# Nanobody edits at the interface with a formyltransferase family protein

The target is a formyltransferase family protein from Nitrososphaerota.

Target sequence: MKYVLCAHRDWAKKLFVKLSKKYKSFILLENPKTLTFSYLEQIQPKYIFFPDWSWIIPSKIVNTFSCVCIHESNLPKFRGGSPLQNQIIRGITKTKSTAFIMNEKLDSGDILLQKDLSLEGSIDEIFDRMIENDFKIISEIINGKFSRRKQNGHPTVFKRRLPEQSELKNLNFSKLYLYNFIRMLSDPYPNAFIKIGKRKIVFKNANFDGKNLHCEVSIE

Starting nanobody, numbered sequentially along the chain: QVQLQESGGGLVQAGGSLRLSCAASGNTDNIISMGWYRQAPGKEREFVASITTGGETVYADSVKGRFTISRDNAKNTVYLQMNSLKPEDTAVYYCAVKVDEKRATALFERYWGQGTQVTVSS

This is the structural model for those sequences.
């Protein structure tokens, strides 16, 4: 029995390594050019998992294979791109890792499993929780421990953030807002920055103790 | 819950033609694609051709231009017209279907036929 994991960010490649230790039949696809209908027909995977995939999946693939996406929101809320950033910037600290069967409609397929996901702390800490949740979710799906249900409620949809949206025009925001803005855009995301004269101040490694916001900067 | 019946295999000389058929019966309303695979002695089963309910076709490179897959949706039957046959096409040919089970605990499932022997003599 073969399984495919489609992932391109480092955290999701770490997920693949963890899955590979438990399931010898996992295949990693990192590049959209390798995710082809012809290749998938050759290998006949039971499931294709998408914990981290930034490209449109051809409808032929979605309609023919069991394509399972894991999305970091309580679907149908926060459909679309940049779900972590769009929730963190709004002050959300508790969300879900939601696995659903893909169809041709954006993030709207039946939910298979959900697990609680904390959005507190650094992006790296959030990624570690995502790895743990996704490992459990994928393992449970492989073992048939899931139940399909339709998404219920009013959906919300957000666009993927662009690099220019990482610019702070000024610092006239609450310390909590600045903390969230900086931390949500830590590596590998386009880092938060402010332009002063000809220089760009790039914010890194934010820490907020409830009183003062501390961070490292690079001047470019 | 889908049963597959293949037919049309046999012995043919190189350069000749055969037409394979596969009829699906049982719970066929949720079939999303049908296709053909083949397995030669000592080799892994390999993809030959597939067709979706909407009529989209895919062929393995080794058979493009020689084989044609088609489907009769009313009969839930898939056909493989094999022309310009070569000795290397000798294999057991398996029909396969993919079904959306529509059950709470299932996604897509694949069902296989019993296979039909195709032998191409030189």
């Amino acid at each position: 029995m073969k399984y495919v994991l489609c992932a391109h960010r480092d955290w999701a490649k770490k997920l693949f390594v963890k899955l590979s230790k438990k399931y010898k039949s996992f295949i990693l696809l990192e590049n959209p050019k390798t995710l082809t209908f012809s290749y998938l027909e050759q290998i006949q995977p039971k499931y294709i998992f998408f914990p981290d995939w930034s490209w449109i999946i051809p409808s032929k693939i979605v309609n023919t294979f069991s394509c399972v996406c894991i999305h970091e929101s309580n679907l149908p809320k926060f459909r679309g791109g940049s779900p972590l950033q769009n929730q963190i910037i709004r002050g959300i600290t508790k969300t879900k890792s939601t696995a659903f069967i893909m169809n041709e409609k954006l993030d709207s397929g039946d939910i298979l499993l959900q697990k609680d996901l904390s959005l507190e702390g650094s992006i790296d800490e959030i990624f570690d929780r995502m790895i743990e949740n996704d490992f459990k979710i994928i393992s449970e799906i492989i073992n048939g421990k899931f139940s399909r249900r339709k998404q219920n409620g009013h959906p919300t949809v957000f666009k993927r953030r662009l690099p220019e949206q990482s610019e702070l025009k000024n610092l006239n925001f609450s310390k909590l807002y600045l903390y969230n803005f900086i931390r949500m855009l830590s590596d590998p995301y386009p880092n938060a920055f402010i332009k002063i004269g000809k220089r760009k101040i790039v914010f890194k490694n934010a820490n907020f103790d409830g009183k003062n916001l501390h961070c490292e900067v690079s001047i470019e | 819950q889908v049963q597959l019946q293949e037919s049309g295999g046999g012995l043919v000389q190189a350069g000749g033609s055969l037409r394979l058929s596969c009829a699906a019966s049982g719970n066929t309303d949720n079939i999303i694609s049908m296709g053909w695979y083949r397995q030669a002695p000592g080799k892994e089963r390999e993809f030959v051709a597939s067709i979706t309910t909407g009529g989209e076709t895919v062929y393995a490179d080794s058979v493009k231009g020689r084989f044609t897959i088609s489907r009769d949706n009313a009969k839930n039957t898939v056909y493989l017209q094999m022309n310009s046959l070569k000795p290397e096409d000798t294999a057991v040919y398996y029909c396969a279907v993919k079904v959306d089970e529509k059950r709470a605990t299932a996604l897509f499932e694949r069902y296989w036929g019993q296979g039909t022997q195709v032998t191409v003599s030189s």

All structures and changes in binding are computational predictions, untested by experiment.

## The CDR loops and the target helices

T105D/F108Y ranks worse than the starting design, which remains the incumbent. In the binder's CDR3, T105 only grazes target F146, while F108 lies against target N63, T64, F65 and S66 and hydrogen-bonds to S66 through its backbone. The variant cannot be placed reliably, so its contacts offer no explanation.

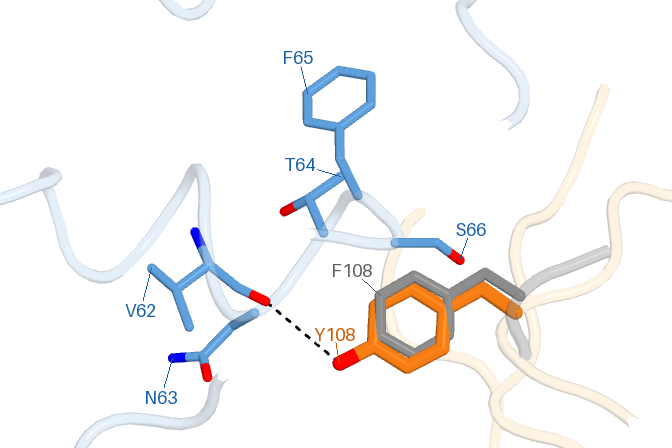
F108Y is shown with the old side chain in gray, the new one in orange and target residues V62 to S66 in blue. These views use one predicted model apiece and draw its polar contacts as dashes; the discussion ignores those that don't recur across predictions.

T52L increases predicted affinity greatly and is carried forward. The CDR2 threonine scarcely reaches target T64, whereas leucine rests against target K60. Nonpolar contact with the lysine's methylene chain probably accounts for the gain, which comes despite binder F108 losing its packing on target S66.

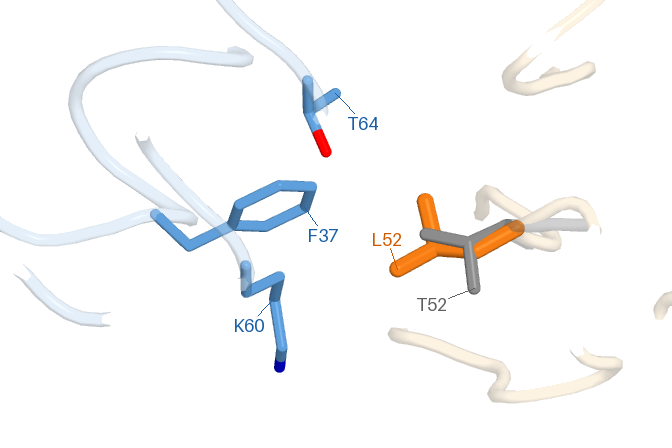
T52L is shown with target F37, K60 and T64.

K98R/L107F underperforms the incumbent in silico. In CDR3, R98 trades the lysine's hydrogen bond to the target T64 backbone for a salt bridge with target E41, a hydrogen bond to Q44 and contact with F65. Binder L107 occupies a largely hydrophobic patch formed by target Y47, S66, I101, L112, F146 and R148. Phenylalanine adds V68 but loses F146 and R148, and the backbone bond from binder A106 to target R148 disappears.

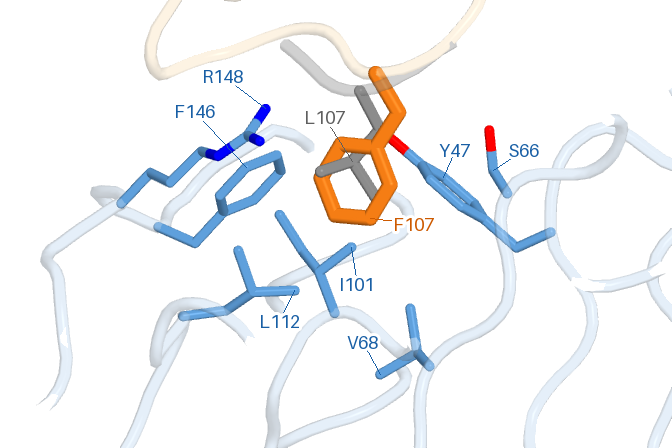
L107F is shown among target Y47, S66, V68, I101, L112, F146 and R148.

With S33L/A104Y, computed binding goes down. Leucine in CDR1 reaches target F37 and T64, where serine made little contact, but Y104 in CDR3 lacks the alanine's main-chain hydrogen bond with target R148. That arginine also loses its bonds to binder D100 and A106, which may outweigh the added packing.

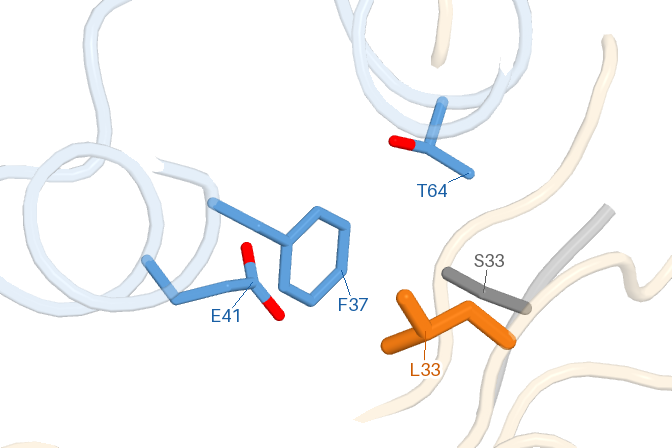
S33L is shown beside target F37, E41 and T64.

E56H/T105M is predicted to impair binding severely. It removes the CDR2 carboxylate that pairs with target K60 and enlarges a CDR3 residue at the margin of target F146. The lost charge pair may contribute, but no dependable model of the complex emerges and the edits cannot be separated.

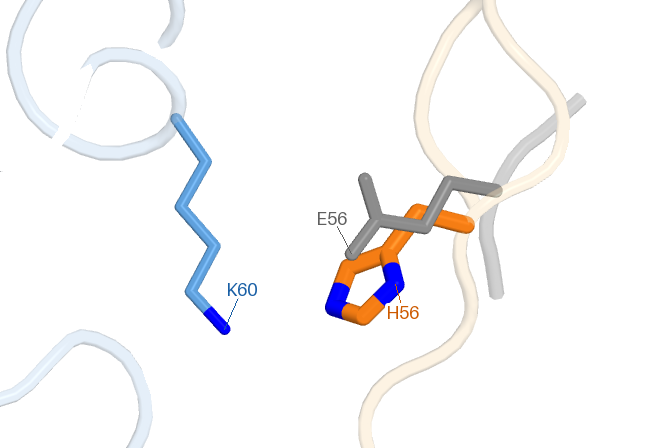
E56H is shown with target K60.

## CDR3 and the surface from target E41 to R148

K98R/A104P ranks better and becomes the incumbent. R98 again gives up the bond to the target T64 backbone, forms a salt bridge with target E41 and extends its packing to F65. P104 preserves the main-chain bond with target R148, and its ring may steady the loop. Binder Y37 also gains a hydrogen bond to the target E41 backbone, and binder L52 reaches target F37. Neither edit can be credited alone.

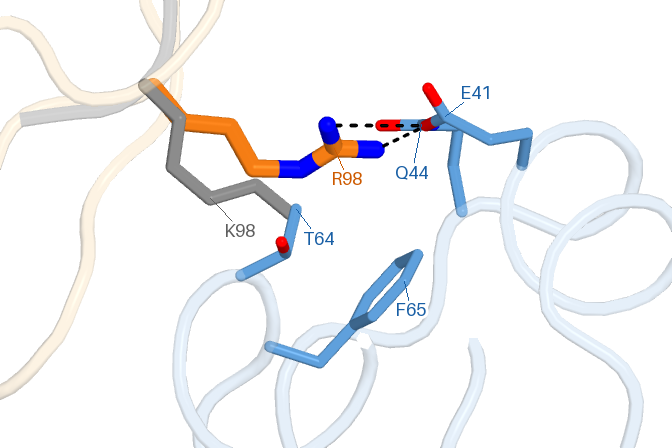
K98R is shown with target E41, Q44, T64 and F65.

A106E decreases predicted affinity. The alanine's backbone hydrogen-bonds to target R148, whereas glutamate merely skims F146 and R148 and forms no salt bridge. Binder Y37 also loses its bond to the target E41 backbone. A small side chain may let this part of CDR3 approach more closely.

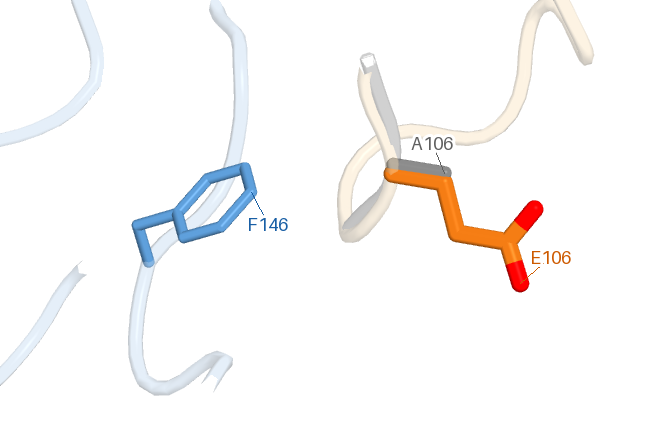
A106E is shown next to target F146.

S50I/F108L ranks far worse. In CDR2, isoleucine replaces the serine's hydrogen bond to target E41 with nonpolar contact on target F37. L108 keeps the backbone bond to target S66 and contact with F65, but no longer covers N63 or T64. Framework residues Y37 and F47 of the binder lose hydrogen bonds too, so the cost could be both polar and aromatic.

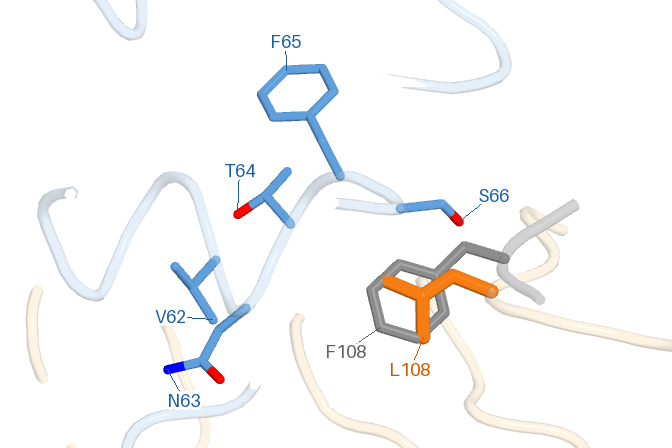
F108L is shown along target V62 to S66.

L107F alone is predicted to impair binding. As before, the ring gains target V68 at the expense of F146 and R148. Leucine appears to fit this patch better, which suggests that L107F contributed to the earlier decline of K98R/L107F.

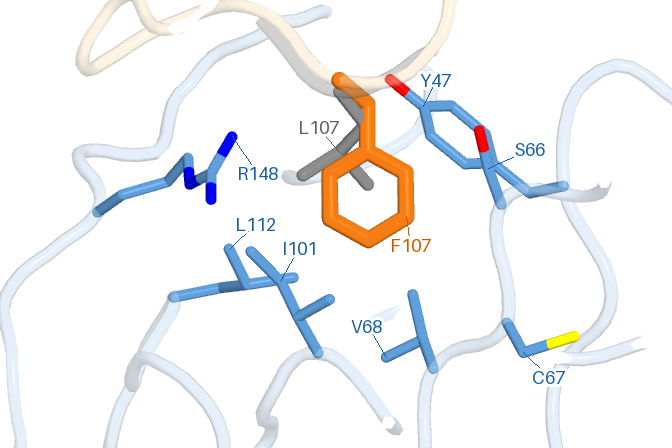
L107F is shown with target residues including Y47, V68, I101 and L112.

## Around target K60 to S66

I32V/E56D outperforms the incumbent in silico, and both edits are retained. In CDR1, packing on target T64 dwindles to a light touch on N63 and T64. In CDR2, the salt bridge with target K60 is lost, and D56 has no persistent partner in this model. Binder F108 regains packing on target S66, but the contacts do not readily explain the improvement.

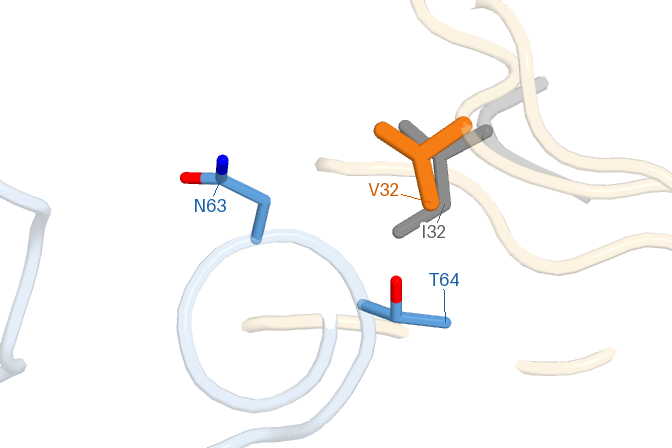
I32V is shown beside target N63 and T64.

For L52Y/F108Y, computed binding drops sharply. Y52 meets target T64 in place of the leucine's partners, F37 and K60. Y108 adds a hydrogen bond to the target N63 backbone and loses packing on S66, though its backbone bond there survives. Both variants containing F108Y fare poorly, but neither isolates it.

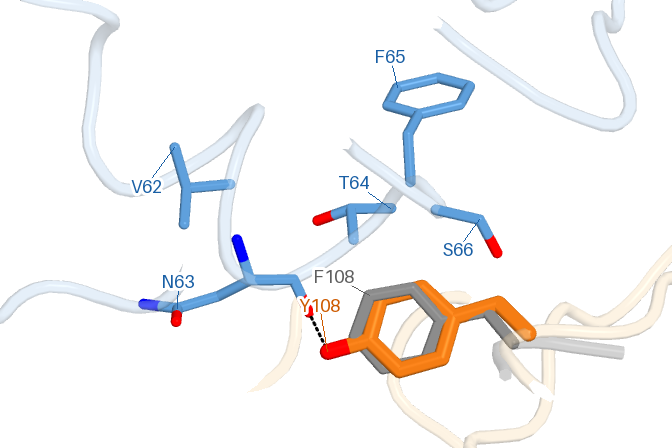
F108Y is shown against target V62, N63, T64, F65 and S66.

L107F, repeated on the updated incumbent, ranks worse. This time phenylalanine keeps target F146 while adding V68, yet still loses R148. Contact with R148 is thus the loss common to every L107F variant, and a plausible cause of the penalty.

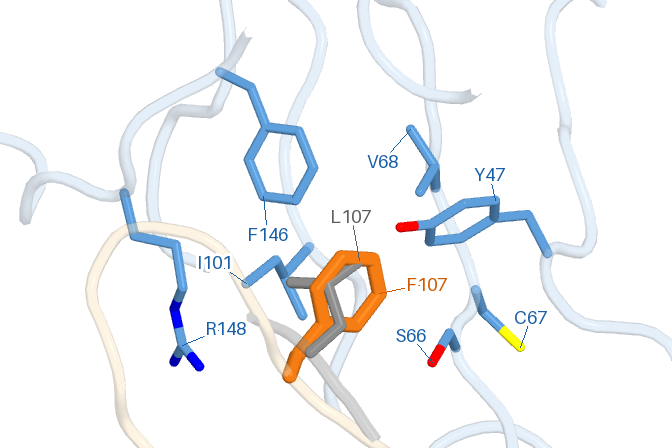
L107F is shown with target residues including Y47, V68, F146 and R148.

V32G/D100I underperforms by a wide margin in silico. Binder V32 lightly touches target N63 and T64, and D100 in CDR3 brushes target R148; neither replacement holds a contact. Binder E101 gains a backbone bond to target R148, while binder E109 loses its salt bridge with target K46. So large an effect from peripheral residues may reflect altered loop conformations.

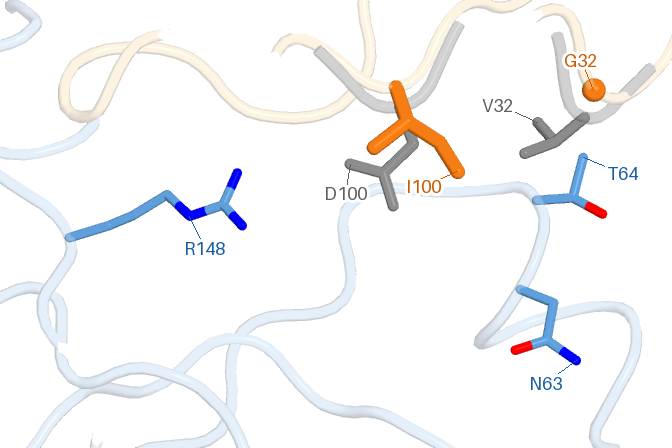
V32G/D100I is shown with target N63, T64 and R148.

## Around target F37 to Q44

R110N leaves predicted binding essentially unchanged and is not adopted. Asparagine at this CDR3 position keeps the hydrogen bond to target Q44, but gives up the arginine's packing there and its salt bridge with target E41. That bridge seems dispensable, perhaps because binder R98 also pairs with E41.

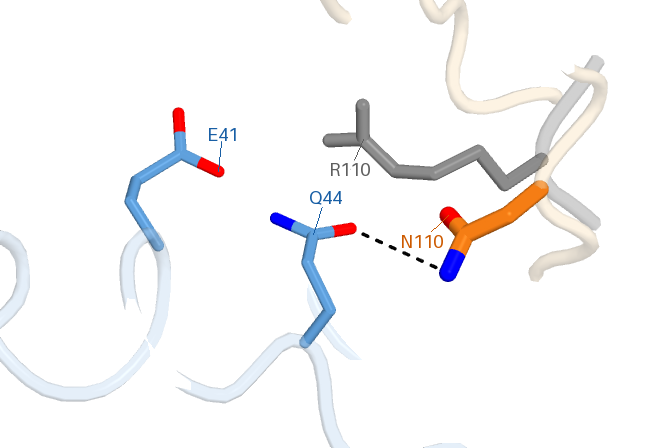
R110N is shown with target E41 and Q44.

V58T/D100R is predicted to improve binding and becomes the incumbent. In CDR2, threonine sits on target F37 and S38 just as the similarly shaped valine did. R100 exchanges the aspartate's marginal contact with target R148 for a hydrogen bond to the target N63 backbone. The backbones of binder E101 and K102 now bond to target R148, although binder F47 loses its bond to target Q42. A better seated CDR3 could explain the gain, but the edits are not tested separately.

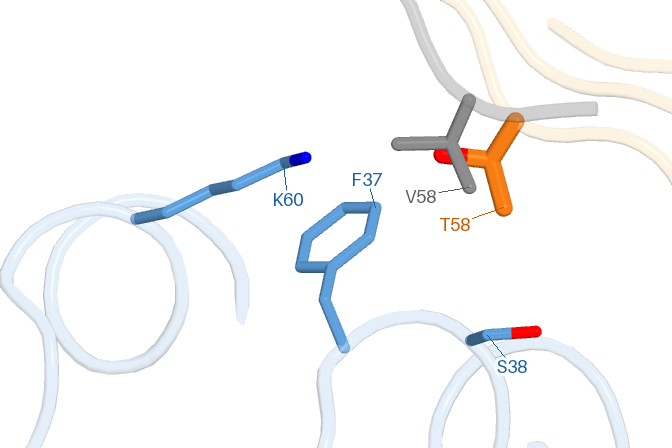
V58T is shown with target F37, S38 and K60.

With S50L/D56E, predicted affinity decreases steeply. L50 presses against target F37 and E41 but cannot supply the serine's hydrogen bond to E41. Binder L52 also loses target F37, and binder T58 loses target S38. E56 keeps the salt bridge that D56 makes with target K60 in the incumbent and adds packing, so crowding at position 50 is a plausible, though unisolated, cause.

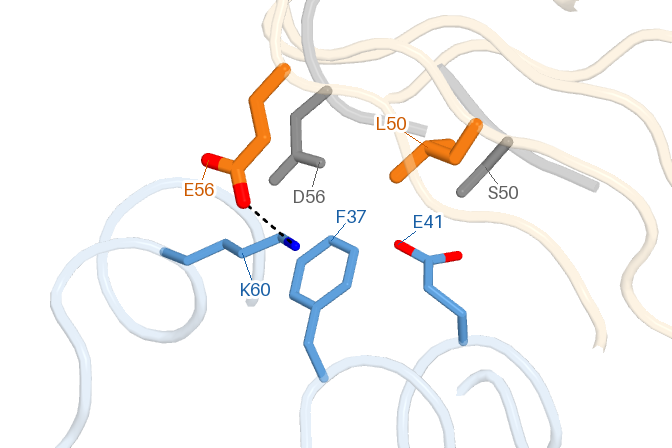
S50L/D56E is shown with target F37, E41 and K60.

## The whole interface

The best design carries I32V/T52L/E56D/V58T/K98R/D100R/A104P. It ranks far better than the start, and its interface is modelled with confidence.

Final sequence: QVQLQESGGGLVQAGGSLRLSCAASGNTDNIVSMGWYRQAPGKEREFVASILTGGDTTYADSVKGRFTISRDNAKNTVYLQMNSLKPEDTAVYYCAVRVREKRPTALFERYWGQGTQVTVSS

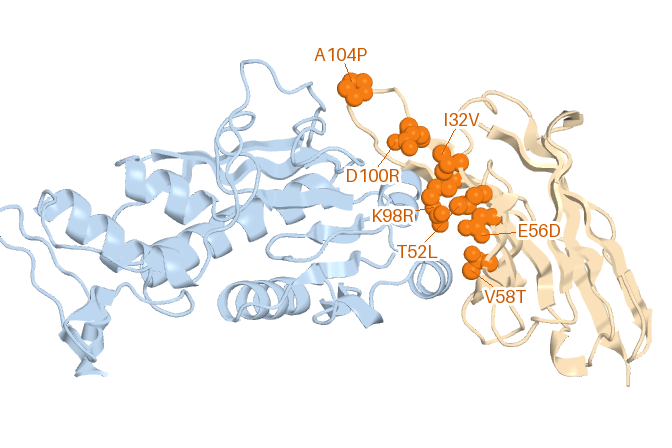
The final complex is shown with the target in pale blue, the binder in pale orange and side chains that differ from the start as orange spheres.

The predictions favor a binder with leucine at 52, against target F37 and K60, and leucine at 107, in the patch around target Y47, I101 and L112. Single edits support both choices, as they do alanine over glutamate at 106. Target R148 is best engaged through the CDR3 backbone, an arrangement compatible with proline at 104.

Paired edits give more tentative support to binder F108 across target N63 to S66, S50 and R98 facing target E41, R100 reaching the target N63 backbone, and an acidic residue at 56 near target K60. Binder framework residues Y37 and F47 cover target E41, Q42 and Q44, while binder position 110 accepts either arginine or asparagine as a partner for Q44.

The predictions disfavor L107F and A106E and, less certainly, bulky hydrophobic residues at binder position 50, tyrosine at 52 or 104, and leucine or tyrosine at 108. The pairs V32G/D100I and E56H/T105M also fare badly. Added bulk tends to rank worse when it costs hydrogen bonds to target E41 or R148.